# Nanobody design against an Actinomycetes septum formation-related domain-containing protein

Target sequence: MSLPLPRRLALAAAVATLAGGLSGCSLLPLGNNTSAFTMEVGQCVQVPDGDRVSRFETTECTAEHDAEVFHILKLTDSELPPESDLKEKAGNECADAFEGYIGTAYEESSLDIYTTYPTKTTWAIGDREVVCMATPLDHSKLTSSVKDSGM

Starting nanobody (the binder), numbered sequentially along the chain: EVQLVESGGGLVEAGGSLRLSCVASGLTFSRYSMAWFRQVPGQEREFVSHISNTGRSIYYADSVKGRFTISRDNAKNAMYLQMNELKPDDTAVYYCAAAFGSGFRGLRPNDYTFWGQGTQVTVSS

Predicted structure:
């Protein structure tokens, strides 16, 4: 009389990892909420109202969206740079990277640049990224990726 | 060192005109959006007008639309504000401002990185 009540329960506990695995992983879609310092090139986002934007709602680039991430610079400074220096560095970095992604020089484009960069608060918790985003000059919504669009 | 220098302010009678200039140095002017703001003592800076780096996107505050015209000449590193049909309520210190891109917030002072020292415009009745 062999009785393996197989511990499919144990494997199901490992596989209830399956139930819990979907929960035990922070692999839930980040599609609705993405922190500014966890962004990736090619992400399409809504830009929330307010002066302190630290989270962006991601969406499919084929759905209406406000902006697309086209470049990210990782800051290596030991201390947060003065804000005016940071804004100027961010602007120049984003403008220099723009043509390679969009296919048209920033100065000739129908798109504009929106940047985020670390604040004192976010720097304290590890934010080191300048995020360059493309937005329409006329403040309309985008409905496709702007990569290689020539816009 | 970035510098923005306004000029062209002065005293003018109501109904008159003035042309303000802002000359920039120390930056690649063609990469910057520009704006005019104005301030009355004791009040916050008020948005007047914005012009994108290419000149292709222009916005005006409702209070000046139809009377004021913003323009830029990237070859001269200059931005202008033609002010017509001036009213006593237009009396203020006018500031030019510069930033990369206007984003969704190009109408607020916090969107701008560099500022001029201002030029006084006084409209008498």
């Amino acid at each position: 009389m062999s009785l393996p009540l197989p511990r499919r329960l144990a494997l199901a506990a490992a596989v209830a990892t399956l139930a819990g695995g979907l929960s035990g992983c922070s692999l839930l879609p980040l599609g609705n909420n993405t922190s500014a310092f966890t962004m990736e090139v090619g992400q399409c986002v809504q830009v929330p109202d307010g002066d302190r934007v630290s989270r962006f709602e991601t969406t499919e680039c084929t759905a209406e969206h406000d902006a697309e991430v086209f470049h990210i610079l990782k800051l290596t400074d030991s201390e947060l740079p003065p804000e005016s220096d940071l804004k100027e560095k961010a602007g120049n970095e984003c403008a220099d990277a723009f043509e390679g992604y969009i296919g048209t020089a920033y100065e000739e484009s129908s798109l504009d640049i929106y940047t985020t960069y670390p604040t004192k608060t976010t720097w304290a918790i590890g934010d080191r990224e300048v995020v360059c985003m493309a937005t329409p000059l006329d403040h309309s919504k985008l409905t496709s990726s702007v990569k290689d669009s020539g816009m | 060192e970035v510098q923005l220098v306004e000029s062209g302010g002065g005293l003018v009678e109501a109904g008159g005109s003035l042309r303000l200039s802002c000359v920039a140095s120390g930056l690649t002017f063609s990469r910057y959006s520009m704006a005019w703001f104005r301030q009355v003592p004791g009040q916050e800076r008020e948005f007047v007008s914005h012009i994108s780096n290419t000149g292709r996107s222009i916005y005006y505050a409702d209070s000046v639309k139809g009377r004021f015209t913003i323009s830029r000449d990237n070859a001269k590193n200059a931005m202008y504000l033609q002010m017509n049909e001036l009213k006593p309520d237009d009396t203020a210190v006018y500031y030019c401002a510069a930033a990369f891109g206007s984003g969704f917030r190009g109408l607020r002072p916090n969107d701008y990185t560099f500022w001029g020292q201002g030029t006084q415009v006084t409209v008498s009745s």

All structures and binding effects here are computed predictions, and none was measured experimentally.

## CDR1, CDR2 and the target's helices

In the first trial, R31->Q was predicted to be a strongly affinity-reducing change. The binder's R31, in CDR1, had lain against the target's A95 and E107 and formed salt bridges with its D96 and E107. Glutamine left no reliable model of the complex, suggesting that this acidic helical surface needed the positive charge.

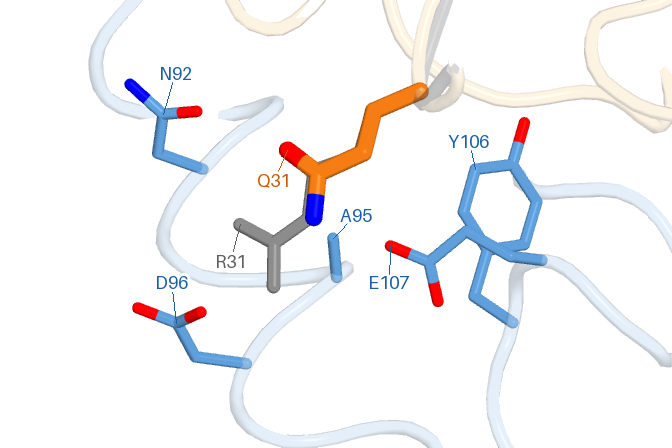
R31->Q overlaid on the baseline pose near target A95, D96 and E107, with the old side chain gray, the new one orange and target residues blue. Only one of the repeated predictions is pictured each time, with dashes for its possible hydrogen bonds; a bond that most other predictions lack is treated as absent in the text.

S57->T, in CDR2, was likely on par with the baseline. Threonine kept serine's hydrogen bond to the backbone of target L137 but not its packing there. Neighboring CDR2 contacts were lost while the binder's R31 and F100 gained some, perhaps evening things out.

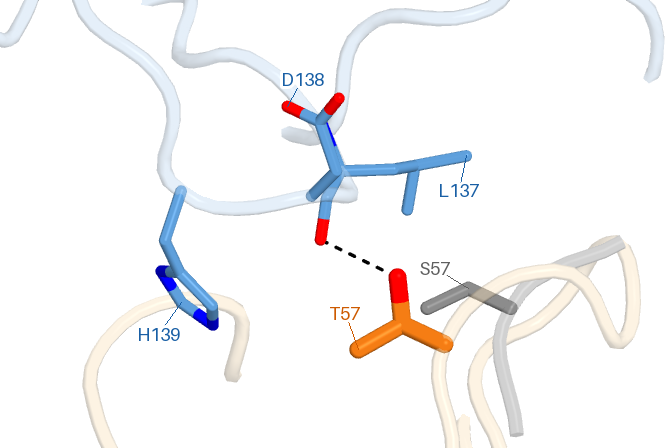
S57->T beside target L137, D138 and H139.

Relative to the baseline, R31->N sharply lowered predicted affinity. Asparagine, like glutamine, is neutral and cannot replace the salt bridges to target D96 and E107, and again no dependable pose emerged.

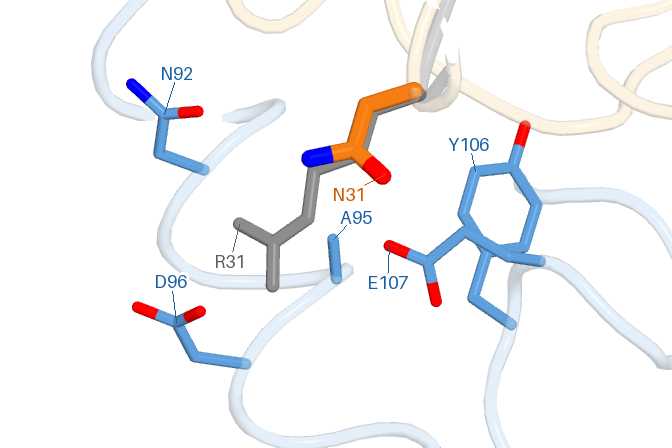
R31->N overlaid on the baseline pose near target A95, D96 and E107.

The pair R56->T + F100->S was also strongly affinity-reducing in the model. The binder's R56 had hydrogen-bonded to the backbone of target E108 and S109, while its F100, in CDR3, had covered target G91, N92, A95 and Y106. With both shortened, the binder could not be placed reliably, and neither change could be blamed alone.

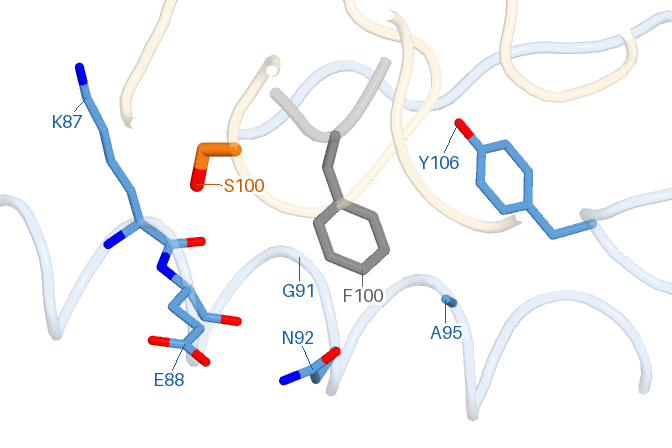
F100->S overlaid on the baseline pose near target G91, N92, A95 and Y106.

## The target's H139 loop and E107–S109 stretch

G106->L, in CDR3, likely gave a better binder and became the baseline. Glycine had made no lasting contact, whereas leucine rested against target H139. The added nonpolar contact apparently outweighed losses elsewhere, including the salt bridge from binder R105 to target D49.

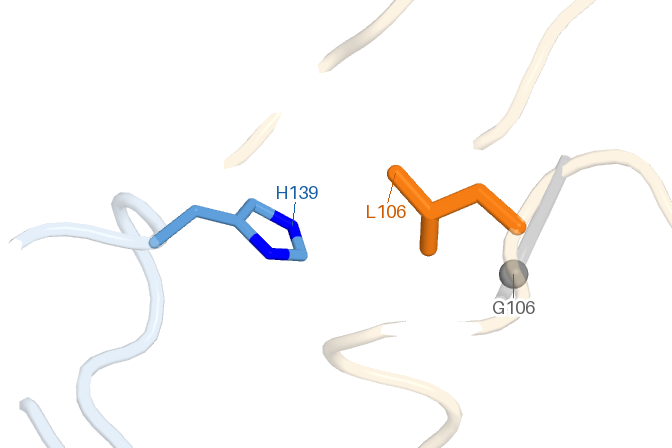
G106->L beside target H139.

From that baseline, T54->N raised predicted affinity and was carried forward. In CDR2, threonine had only grazed the target, but asparagine hydrogen-bonded to the backbone of target E107 and S109. Its amide probably suited this accessible main chain at a helix end, although binder G101 lost its backbone bond to target Y106.

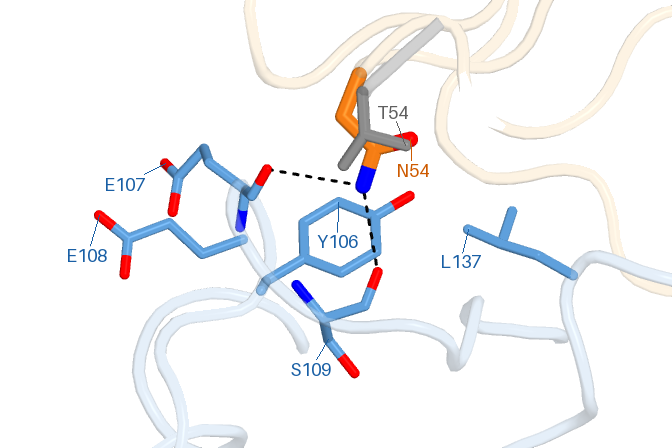
T54->N beside target E107, E108 and S109.

## Around the target's Y106

Next door in CDR2, N53->S was modelled as an affinity-reducing change. Asparagine had leaned on target Y106, and the shorter serine hardly reached it. Binder R31 also lost its packing against target E107, so asparagine may have helped keep this corner snug.

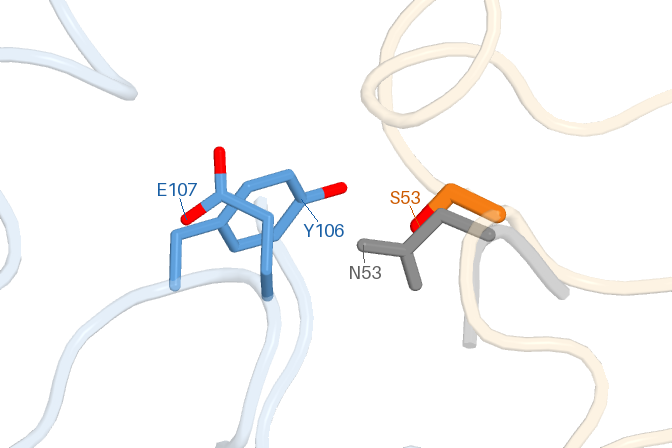
N53->S beside target Y106 and E107.

R31->V was likely a poorer binder than the baseline. Valine still touched target Y106 and E107, and binder S30 gained a hydrogen bond to E107, but the A95 contact and the salt bridges disappeared. Packing seemed an incomplete substitute for charge. The penalty was milder than with the amides, though those had been tried on an earlier baseline.

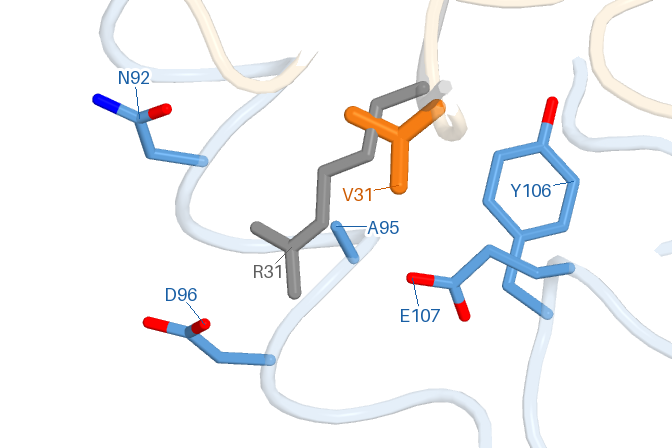
R31->V beside target A95, D96, Y106 and E107.

F100->L raised predicted affinity and set a new baseline. Leucine retained the ring's contacts with target G91, A95 and Y106, giving up I113. Binder G101 regained its backbone bond to target Y106, and the backbone of binder Y112 bonded to target K87, while binder G103 lost its bond to target H139. A smaller hydrophobe may have let CDR3 settle better against the helices.

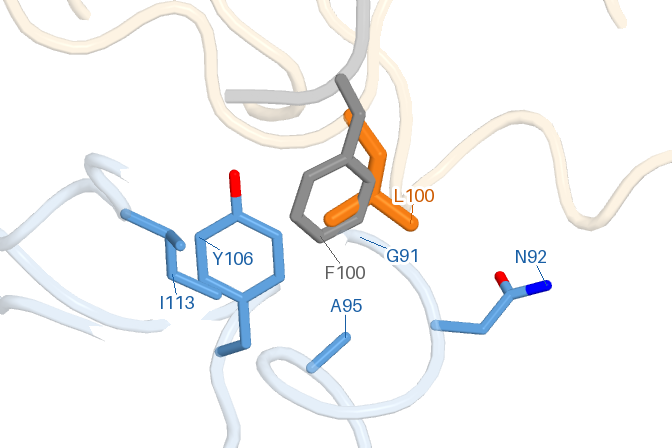
F100->L among target G91, A95, Y106 and I113.

Together, R31->H + A99->F were predicted to be strongly affinity-reducing. Histidine contacted target A95 and Y106 and hydrogen-bonded to E107, but this mostly neutral side chain formed no salt bridge. Position 99 of CDR3 made no persistent target contact with either residue, and the binder's R56 and G101 lost hydrogen bonds. Lost charge fitted the earlier trials, but the phenylalanine could also have distorted the loop.

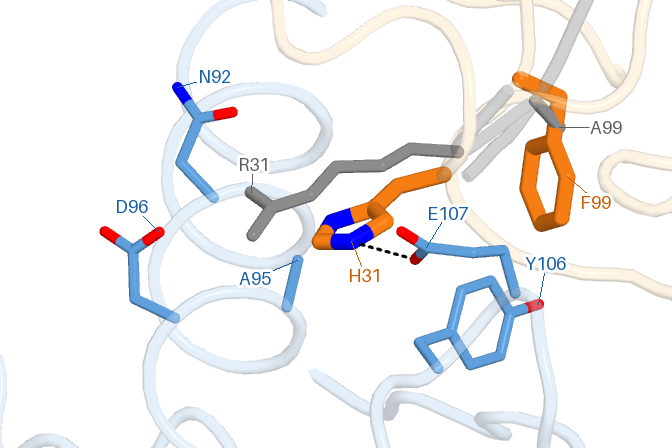
R31->H + A99->F, with target A95, D96, Y106 and E107.

N53->Y + Y112->D likely made a far poorer binder than the baseline, and no trustworthy pose was found. Binder N53 had contacted target Y106, and the backbone of binder Y112, in CDR3, had bonded to target K87. A bulky ring might have crowded the first site, or aspartate unsettled CDR3, but the trial could not separate these effects.

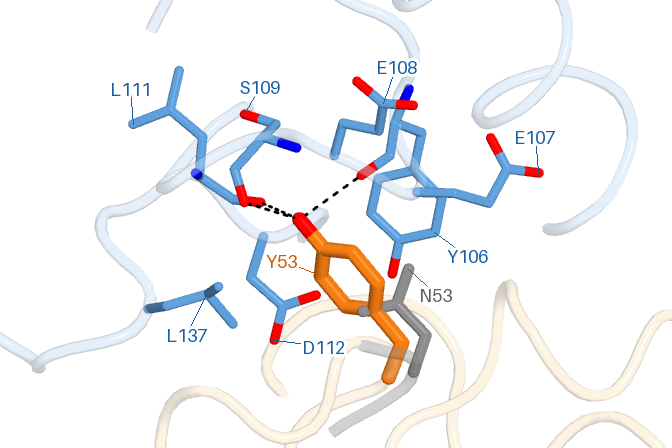
N53->Y overlaid on the baseline pose near target Y106, E107 and D112.

## CDR3 and the target's D112–T115 strand

G101->Q lowered predicted affinity far below the baseline. Glycine's backbone had bonded to target Y106; glutamine instead pressed against target I113. Binder L100 traded target A95 for N92, and binder Y112 lost its bond to target K87. The side chain seemed to displace a loop that needed glycine's small size or flexibility.

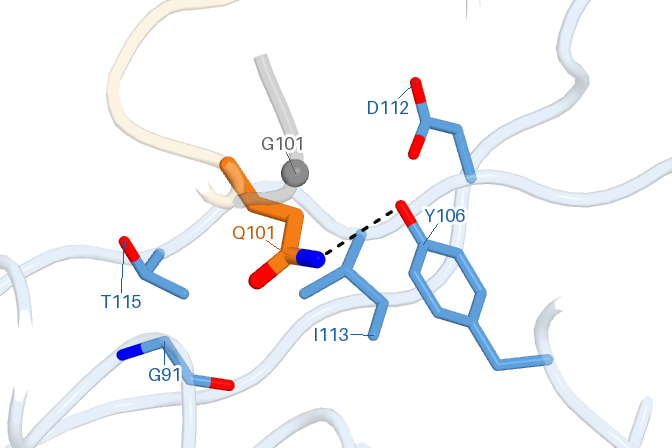
G101->Q near target Y106, I113 and T115.

S102->L + L107->Y was computed to be an affinity-enhancing pair, and both changes entered the baseline. Serine had by now only brushed target D112 and I113, whereas L102 formed a main-chain hydrogen bond with I113. Binder G101 exchanged its bond to target Y106 for main-chain pairing with T115. Binder Y59 also bonded to target H139 and binder R105 met target Y114, though binder L100 left target A95.

Binder position 107 had no stable target contact before or after. Strand-like pairing was a plausible source of the gain, but neither change was tested alone.

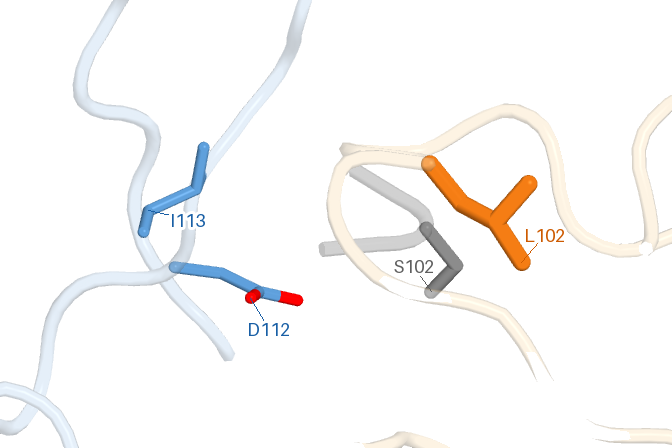
S102->L beside target D112 and I113.

## The binder's flanking arginines

R105->N, in CDR3, was likely on par with the baseline, which stayed in place. Arginine had hydrogen-bonded to the target's G50 backbone and to Y114, also lying along that tyrosine. Asparagine scarcely touched Y114, so those contacts apparently contributed little overall.

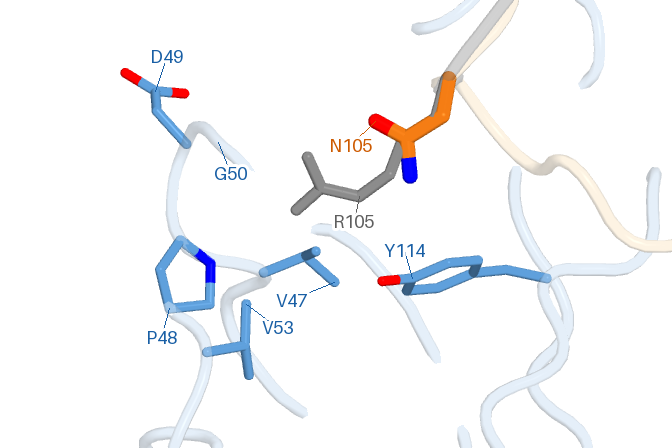
R105->N near target G50 and Y114.

R108->D, also in CDR3, kept predicted affinity at about the baseline level and was not adopted. It replaced packing and a salt bridge with target D51 by a close approach of like charges. The contacts did not explain this tolerance, though a loop exposed to water might accommodate it.

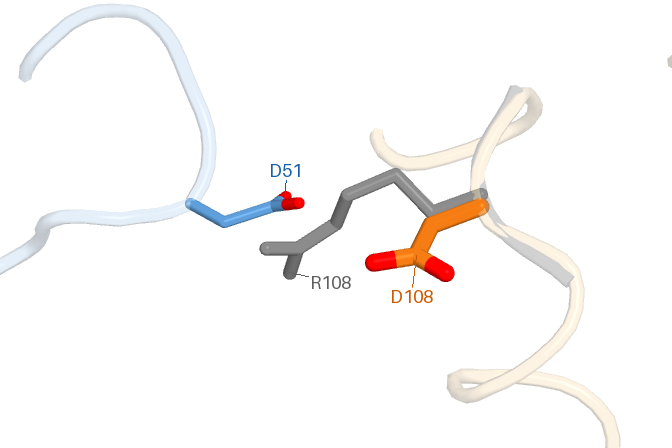
R108->D beside target D51.

In CDR2, R56->K was modelled as a roughly affinity-neutral change, and arginine was retained. Lysine kept the hydrogen bond to the backbone of target E108, lost the one to S109, and shifted its packing from target S110 to L137. Either long, basic side chain seemed adequate.

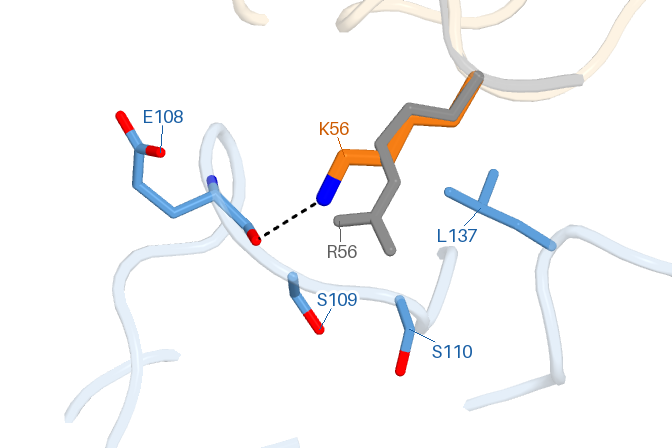
R56->K near target E108, S109, S110 and L137.

## CDR3 beside the target's I113

G103->I likely gave a much poorer binder than the baseline. Glycine had paired main chain to main chain with target I113, while isoleucine's backbone bonded to target H139 instead. Binder G101 also lost its pairing with target T115, and binder R56 its contacts with target S109 and S110. The branched side chain probably pushed CDR3 off the strand, a loss that new packing between binder F104 and target Y114 did not offset.

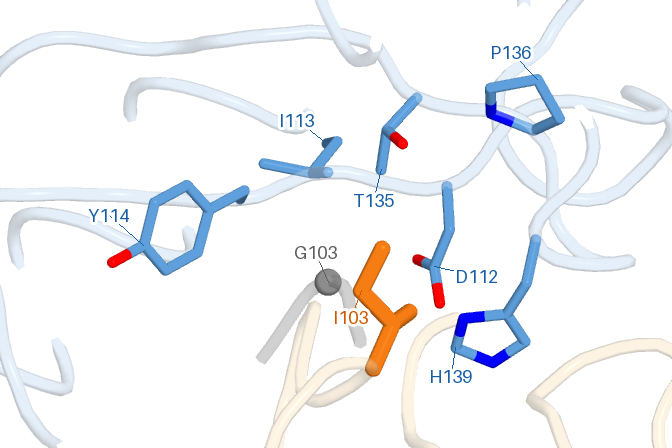
G103->I near target I113, Y114 and H139.

## What the target wants from a binder

The best design carried T54->N + F100->L + S102->L + G106->L + L107->Y. It was predicted to bind far better than the starting nanobody, with a confidently modelled interface.

Final sequence: EVQLVESGGGLVEAGGSLRLSCVASGLTFSRYSMAWFRQVPGQEREFVSHISNNGRSIYYADSVKGRFTISRDNAKNAMYLQMNELKPDDTAVYYCAAALGLGFRLYRPNDYTFWGQGTQVTVSS

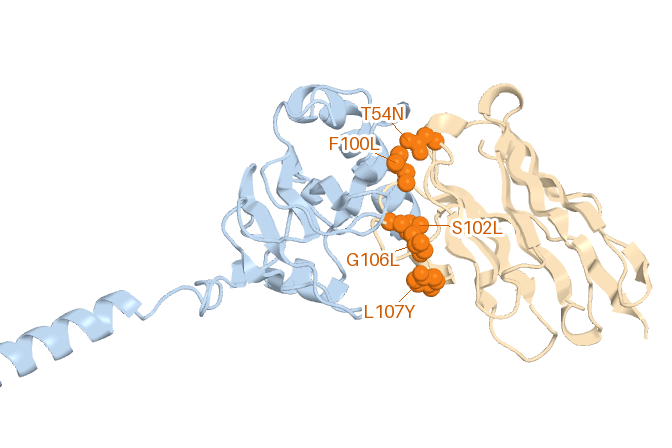
The final complex, with the target pale blue, the binder pale orange and side chains that differ from the start as orange spheres.

The predictions favored arginine at binder position 31, facing the target's acidic D96 and E107. In CDR2 they favored asparagine at 53, against target Y106, and at 54, bonding to the backbone of target E107 and S109. Arginine or lysine served at binder position 56, and serine or threonine at 57.

In CDR3 they favored leucine at 100, against target G91 and Y106, and at 106, against target H139. Between these, binder G101, L102 and G103 paired through their main chain with target T115 and I113, with L102 supported only in combination with binder Y107. Binder F104 contacted target V47, D66, T135 and H139, but was never varied. The binder's arginines at 105 and 108 appeared individually dispensable.

Above all, the predictions argued against removing the charge at binder position 31 or putting bulky side chains at 101 or 103, and also against shortening binder N53 to serine.